# A helical minibinder on a Desulfitobacterium heme-binding protein

The surface this binder covers, on a heme-binding protein from Desulfitobacterium, is a patchwork of helices and loops, mixing nonpolar side chains with charged ones.

Target sequence: MQEGGIDLKQVLSMDSINILTSRIVEMALSDGKPPVSMAVCDNHGFLMYFLRMDGAPIRSIELAKNKAYTASRMGTTTEAFHKRLSEEQLNINYFCDSCLTAMPGGTPVVLNNGLIGAVGISGRCPKDDQELADKAVTLILQKLE

Starting binder, 69 residues: SAYMEAEASEIAMLVLIQFPNASEKELRRQMLYRIENGDYPLDRASDDIEAPIDRILELFKEYKAYFSQ

Predicted complex (target, then binder):
């Protein structure tokens, strides 16, 4: 029953997020690339955690939050969302949500086909932001096991 | 610098999201607007504003090709 399967109401814990953030900061400090802002939100897109590394640009603050929000609301990476907009010839304004972004760097946390949250990274080139967000989600998923 | 490259990349992506099929003249205008209006301030070590815009346009074209596969 509940103990034999994963409950779709399962949510990220602050203990898991705290452990993750130290790992992500260590990785970001050691790879020779610019510092970042990181946001973690729940499966509704509400902010749970935010950090800004020393030197991360001011614009990365809201952009990281918007990337996490978008990945949670769309259930896909923000890179994939951009590809969808291009393929379907959709203007992002058609969604009537100014918090959405198609800037790469957002990755949903999906456990056993259930969305439980998302991570947003900003401060690097868009490709590097997306790569770090994907790594962050991998670490979260490993910790939940 | 890595900071200038990150800023140029973000402007290129933002312009691509909003104006994927605009003429090069219009793209340059949109890129300049974002530099001048402080949305994404670039390092002003250079007096040549065209060099940052040329780099942003180069990145725009790379990103457009990637997302248009």
């Amino acid at each position: 029953m509940q103990e034999g399967g994963i409950d779709l109401k399962q949510v990220l814990s602050m203990d898991s997020i705290n452990i993750l953030t130290s790992r992500i900061v260590e990785m970001a400090l050691s790879d020779g690339k610019p510092p970042v802002s990181m946001a973690v939100c729940d499966n509704h897109g509400f902010l749970m955690y935010f950090l800004r590394m020393d030197g991360a640009p001011i614009r990365s603050i809201e952009l990281a939050k918007n990337k996490a929000y978008t990945a949670s609301r769309m259930g896909t990476t923000t890179e994939a969302f951009h590809k969808r907009l291009s393929e379907e010839q959709l203007n992002i304004n058609y969604f009537c949500d100014s918090c959405l972004t198609a800037m790469p760097g957002g990755t949903p946390v999906v456990l056993n086909n259930g969305l439980i949250g998302a991570v947003g990274i900003s401060g690097r080139c868009p490709k590097d932001d997306q790569e770090l967000a994907d790594k962050a989600v991998t670490l979260i998923l490993q910790k939940l096991e | 610098s890595a900071y200038m490259e990150a800023e140029a990349s973000e402007i290129a992506m933002l312009v691509l999201i909003q104006f994927p099929n605009a003429s090069e003249k219009e793209l340059r205008r949109q890129m300049l607007y974002r530099i001048e209006n402080g949305d994404y301030p670039l390092d002003r070590a250079s007096d040549d504003i065209e060099a940052p815009i040329d780099r942003i346009l180069e990145l725009f074209k790379e990103y457009k090709a990637y997302f248009s596969q």

All structures here are computed, so every effect on binding is a prediction rather than a measurement.

The binder's first helix runs past the target's Pro34, Arg59, Met103 and Pro126, while its fourth ends against the target helix carrying Glu79, His82 and Lys83. Each trial changes binder residues in the parent, the best design so far; the residues they touch are the target's.

## The flanks of the interface

Does E7D with Y66W improve binding, or is it a liability? Glu7 in helix 1 forms a salt bridge with Arg59; Tyr66 in helix 4 hydrogen-bonds to Glu79 and rests against Lys83. Neither: the pair is predicted to be about neutral, and the parent stays. The shorter Asp7 loses the bridge, while Trp66 lies against Glu79, Pro104 and Lys127. Broader packing may offset the lost polar bonds.

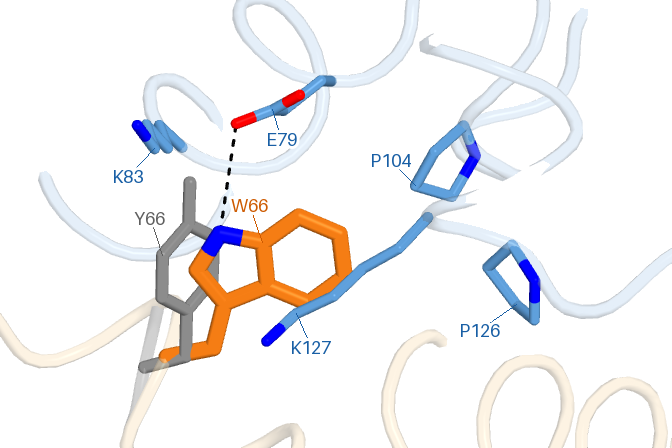
Y66W near the target's Glu79, Lys83, Pro104 and Lys127, with the old side chain gray, the new one orange and target residues blue. Here and below, any dashes link polar atoms that lie close in one sampled model; the text counts only contacts that most of the models share.

How do S9G and P52A alter the interaction? Ser9 in helix 1 touches Cys125, and Pro52 in helix 4 has no lasting contact. The modelled interaction is essentially unaltered, and neither is kept. Gly9 only grazes Pro126, Ala52 makes no contact, and the binder's Tyr3 leaves Pro35. The serine's contact seems dispensable.

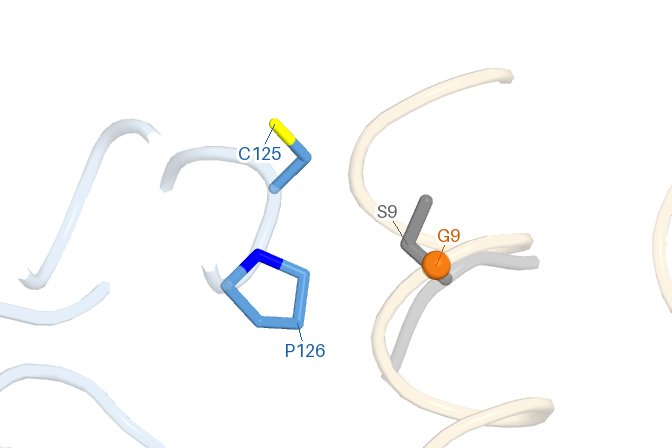
S9G beside the target's Cys125 and Pro126.

Up, down or flat after E5K and E7Y? In helix 1, Glu5 has no steady partner, while Glu7 pairs with Arg59. Predicted binding goes down, so the parent stands. Tyr7 hydrogen-bonds to Arg59 and leans on it; Lys5 finds no partner. Both changes remove negative charge, which may weaken attraction to the arginine.

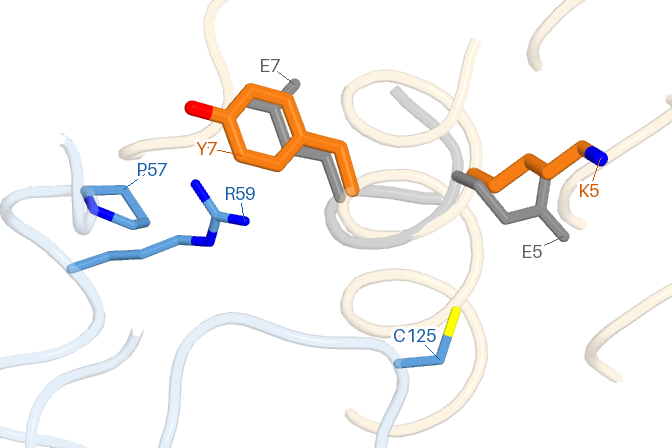
E7Y and E5K with the target's Pro57, Arg59 and Cys125.

## The face of helix 1

Do A2P and L14F help or hinder? Ala2 sits against Pro34, and Leu14 just brushes Met103. They improve predicted binding, giving a new parent. Pro2 keeps the Pro34 contact, Phe14 packs against Leu63 and Met103, and the binder's Asp39 gains a backbone hydrogen bond to Arg59. The larger ring plausibly fills a nonpolar gap, though proline, which suits a helix's first turn, may share the credit.

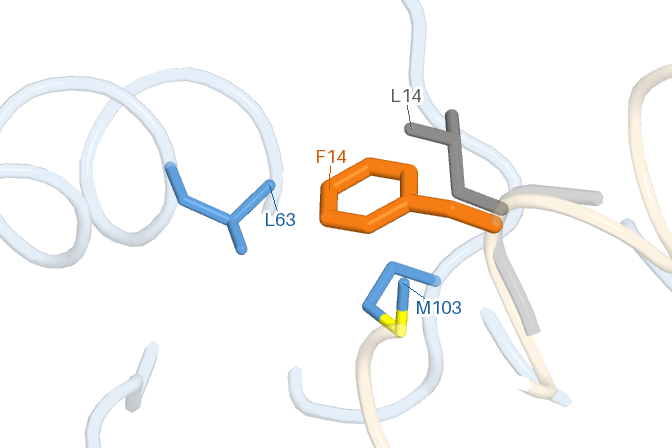
L14F beside the target's Leu63 and Met103.

What do S9K and F14L do to the interaction? Ser9 touches Cys125, and Phe14 covers Leu63 and Met103. The predicted interaction is greatly diminished, and the pair is dropped. The binder has no reliable placement. Since earlier designs dock with Leu14, suspicion falls on Lys9, perhaps too long or too positive for a site that tolerates glycine.

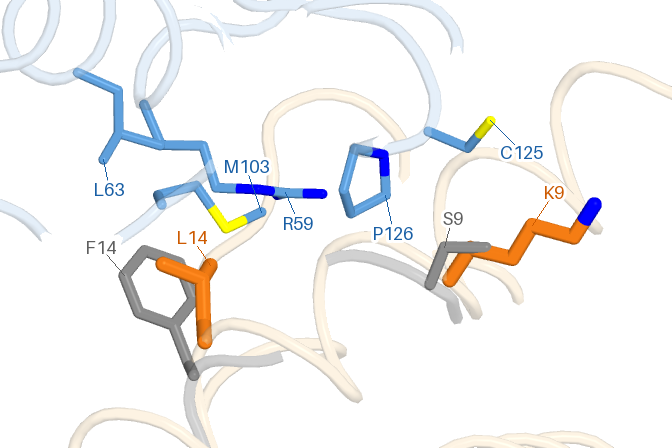
F14L and S9K among the target's Arg59, Leu63, Met103, Cys125 and Pro126.

Does binding rise, fall or hold after Y3L and F67S? Tyr3 lies on Pro34 and Pro35; Phe67, in helix 4, lies against Glu79, His82 and Lys83, its backbone bonded to Ser86. It falls steeply in the prediction, leaving the parent in place. Leu3 loses the prolines, Ser67 merely skims Ser86, and the binder's Pro2, Met13 and Phe14 also shed contacts. Removing rings at both ends probably loosens the whole interface.

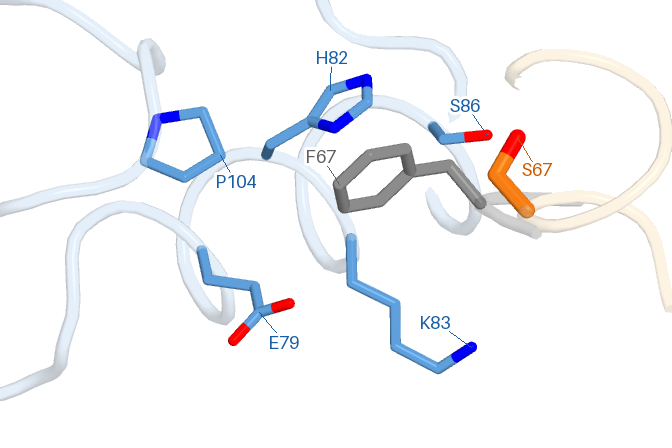
F67S with the target's Glu79, His82, Lys83 and Ser86.

Are E7L and L16H an asset or a liability? In this parent Glu7 hardly reaches Arg59, while Leu16 rests on His82. They are a severe predicted liability and are discarded. No convincing pose emerges. Histidine may be too polar to replace leucine's packing, and the lost charge at position 7 could also matter.

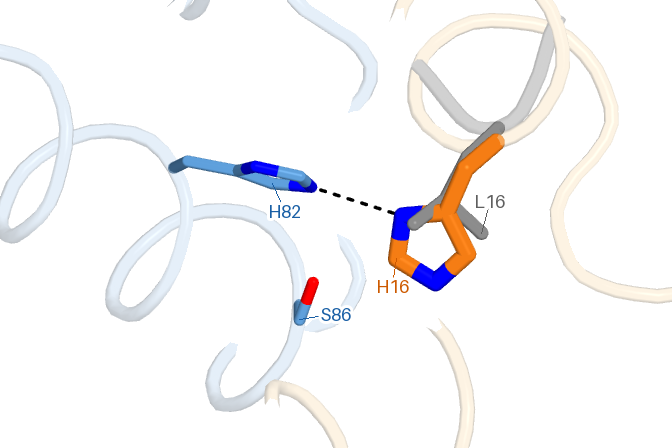
L16H near the target's His82 and Ser86.

## The binder's tail and the surroundings of Arg59

How does the interaction respond to S68Y and Q69D? Ser68, ending helix 4, grazes Ser86, and the terminal Gln69 has no steady contact. The computed interaction stays much the same, as does the parent. Tyr68 settles against Ser86, while Asp69 remains free. Extra contact at this rim apparently adds little.

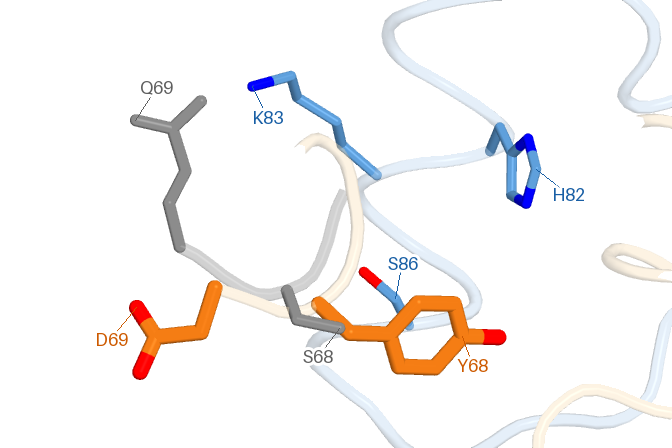
S68Y and Q69D near the target's His82, Lys83 and Ser86.

Up, down or flat with L16D and D39V? Leu16 leans on His82, and Asp39, in a binder loop, makes a backbone hydrogen bond to Arg59. Predicted binding is far down, and neither change survives. The binder cannot be placed with confidence. Aspartate puts a charge into a packing site, while branched valine may distort the loop; either could be responsible.

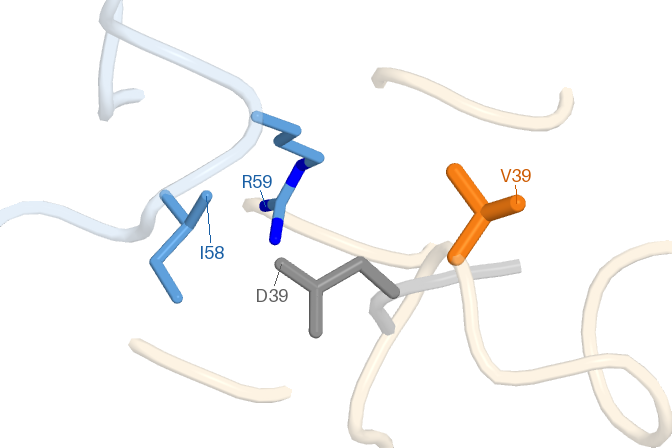
D39V beside the target's Ile58 and Arg59.

Do D39E and F67Y improve binding or cost it? Asp39 holds Arg59 through the backbone, and Phe67 sits against Glu79, His82 and Lys83. They carry a predicted cost and are set aside. Glu39 keeps the backbone bond. Tyr67 hydrogen-bonds to Glu79 but leaves Lys83, and the binder's Tyr66 loses its own bond to Glu79. The tyrosines may compete, or the longer glutamate may suit the loop less well.

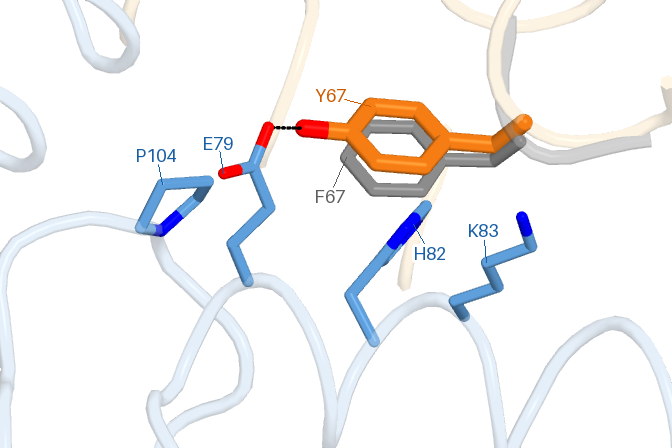
F67Y with the target's Glu79, His82, Lys83 and Pro104.

What becomes of the interaction with E10I and D39S? Glu10, in helix 1, forms a salt bridge with Arg59 and touches Met103, but lies near the like-charged Asp129; Asp39 bonds to Arg59. The modelled interaction is diminished, so the parent holds. Ile10 packs against Arg59, Met103 and Pro126, and Ser39 scarcely reaches Arg59, which the binder's Tyr40 also leaves. Nonpolar packing seems a poor substitute for acidic partners around this arginine.

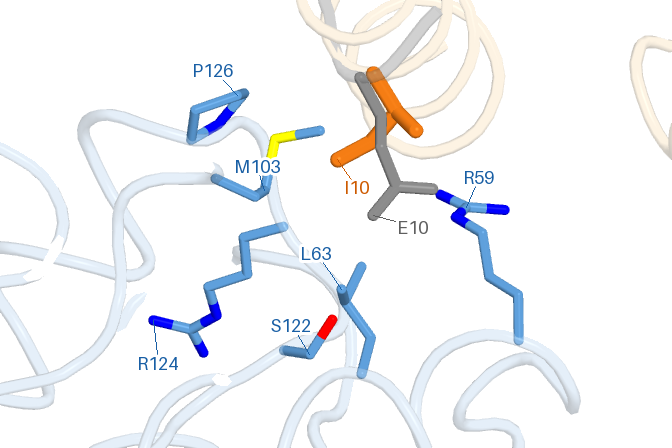
E10I among the target's Arg59, Met103, Arg124 and Pro126.

## In and around helix 1

Which way does binding move after A8Q and R34F: up, down or nowhere? Neither Ala8 in helix 1 nor Arg34 in helix 2 has a steady target contact. Up, by prediction, and this design becomes the parent. Gln8 and Phe34 make no steady contact either, so contacts do not explain the gain. An effect on the binder's fold or overall charge is possible.

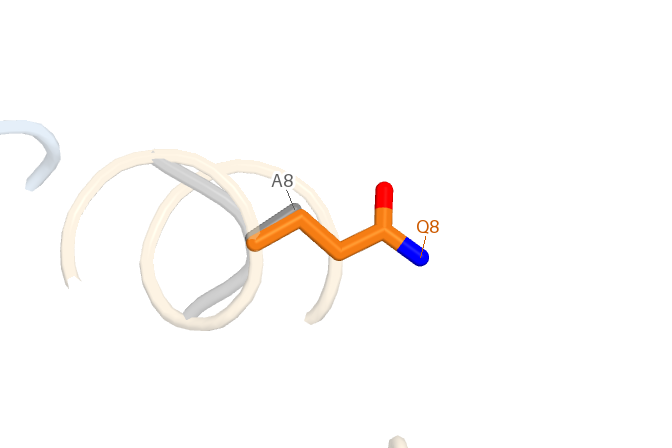
A8Q, with no target residue close enough to be drawn.

Do Y3E and Q18L benefit binding or burden it? Tyr3 covers Pro34 and Pro35, and Gln18, farther along helix 1, brushes Ile92. They are a predicted burden and are not kept. Glu3 only grazes Pro34, and Leu18 has no lasting partner. Aromatic rings stack well on proline, so losing the ring is the likelier cause.

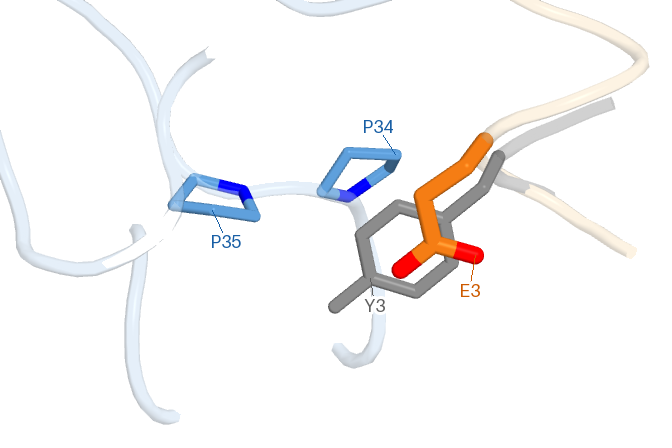
Y3E beside the target's Pro34 and Pro35.

How do E5Q and E10K affect the interaction? Glu5 now skims Cys125, and Glu10 pairs with Arg59 while touching Met103. The predicted interaction is sharply diminished, and the parent remains. No dependable pose is found. Lysine would face Arg59 with a like charge, replacing attraction with repulsion, although Gln5 cannot be cleared.

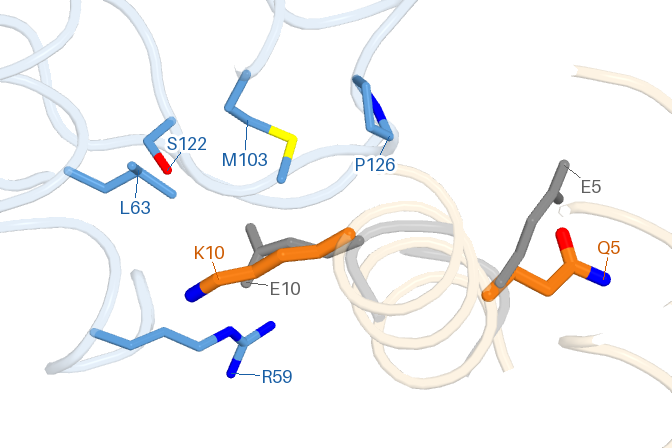
E10K and E5Q, laid onto the parent's pose, with the target's Arg59, Leu63, Met103 and Pro126.

Up, down or flat when E5Q comes with E7K? Glu5 lightly touches Cys125, and Glu7 lightly touches Arg59. Far down, in the prediction, so both are dropped. The binder's position is again uncertain. Positive charge near Arg59 is a reasonable explanation, but this trial and the previous one share E5Q, so neither isolates its lysine.

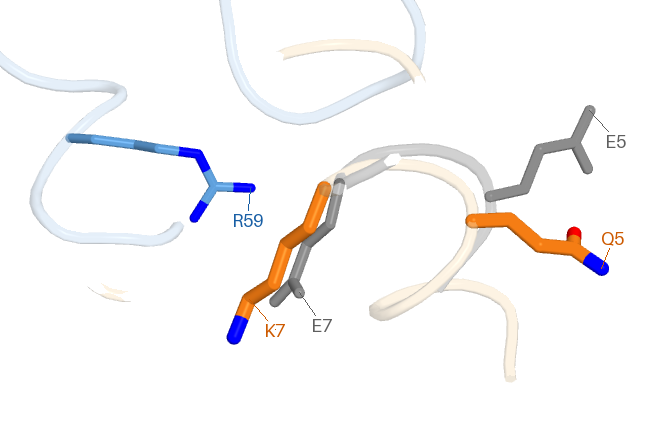
E7K and E5Q with the target's Arg59.

## The loop and the later helices

Are D39K and Y40L a gain or a liability? These loop neighbors both meet Arg59, Asp39 through a backbone bond and Tyr40 by packing. They are a large predicted liability, and the parent stays. Neither new residue holds the target, and the binder's Phe14 loses Leu63 and Met103. Charge reversal and loss of the ring probably release the loop and shift the binder.

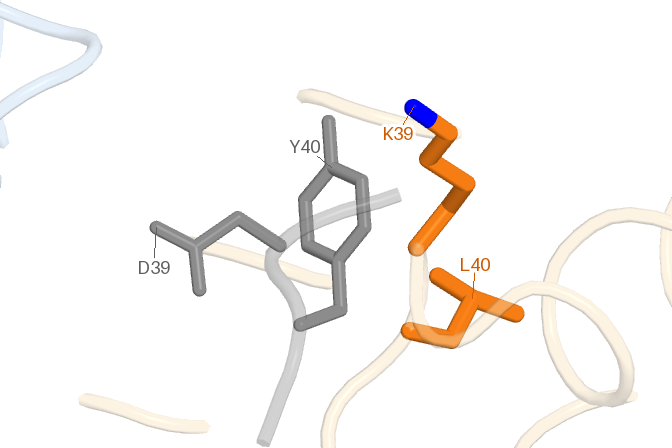
D39K and Y40L, with the parent laid onto the new pose and no target residue close enough to be drawn.

How do Y3F and Y63D change the interaction? Tyr3 rests on Pro34 and Pro35, and the binder's Tyr63, in helix 4, rests on Lys127. The computed interaction is diminished, and the pair is left behind. Phe3 keeps both prolines, whereas Asp63 loses the target. That points toward position 63, though the missing hydroxyl at position 3 may contribute.

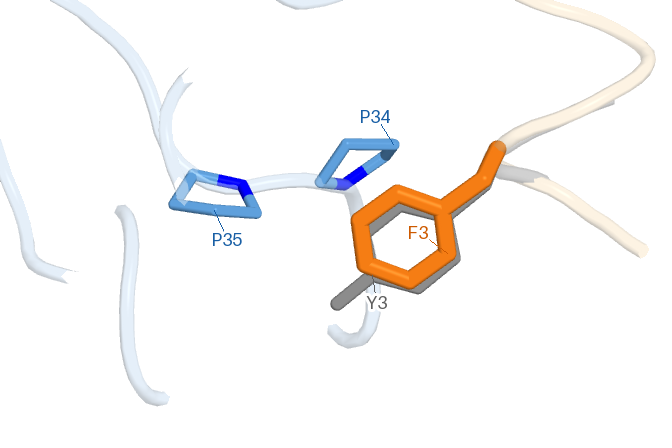
Y3F beside the target's Pro34 and Pro35.

Does binding go up, go down or stay flat after D43L and P52G? Asp43 in helix 3 and Pro52 in helix 4 both lack steady target contacts. Predicted binding goes up, and both are kept. Neither new residue engages the target, but the binder's Asp39 gains a hydrogen bond to the backbone of Ile58, and its Glu10 no longer sits close to Asp129. The changes may act indirectly, letting the loop and helices settle differently.

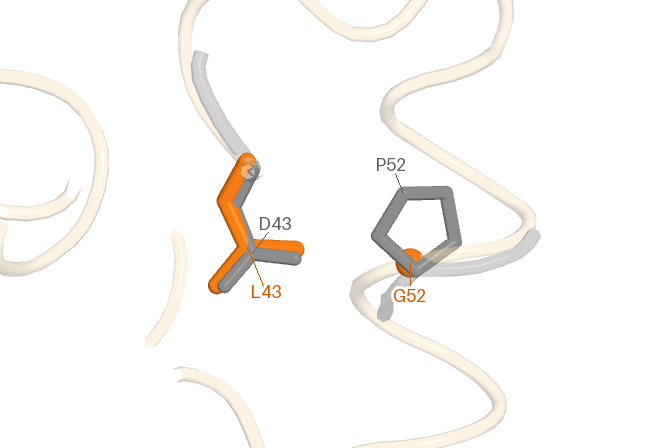
D43L and P52G, with no target residue close enough to be drawn.

## The whole interface

The best design carries A2P, L14F, A8Q, R34F, D43L and P52G. It is predicted to bind far better than the start, with a confidently modelled interface.

Final binder: SPYMEAEQSEIAMFVLIQFPNASEKELRRQMLYFIENGDYPLLRASDDIEAGIDRILELFKEYKAYFSQ

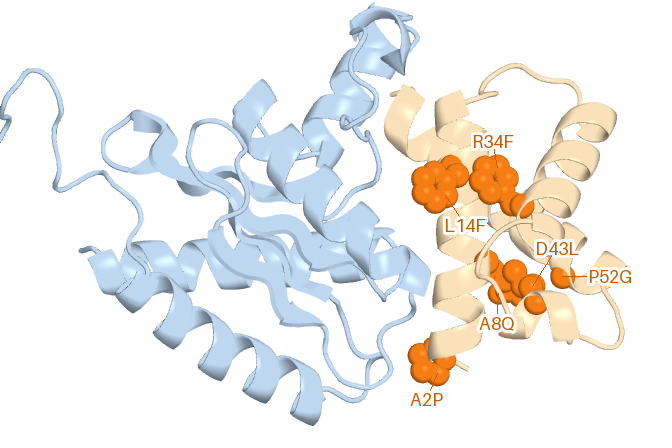
The final complex, with the target pale blue, the binder pale orange and side chains that differ from the start as orange spheres.

What does this target want? Every trial pairs changes, so individual preferences remain inferences. Around the target's Arg59, the predictions favor the binder's Glu10 for a salt bridge, Asp39 for hydrogen bonds, Tyr40 for packing, and an acid at position 7. They favor nonpolar residues along helix 1: Phe14 on the target's Leu63 and Met103, Leu16 on its His82, and the untested Met13 and Ile17 alongside.

At the ends, they favor aromatic binder residues: Tyr3 on the target's Pro34 and Pro35, Tyr63 in helix 4, and tyrosine or tryptophan at 66 with Phe67 by the target's Glu79. Binder positions away from the surface also deserve attention. The predictions argue against lysine facing the target's Arg59, a long charged side chain at binder position 9, polar residues at 16, and stripping the rings from positions 3, 40, 63 or 67.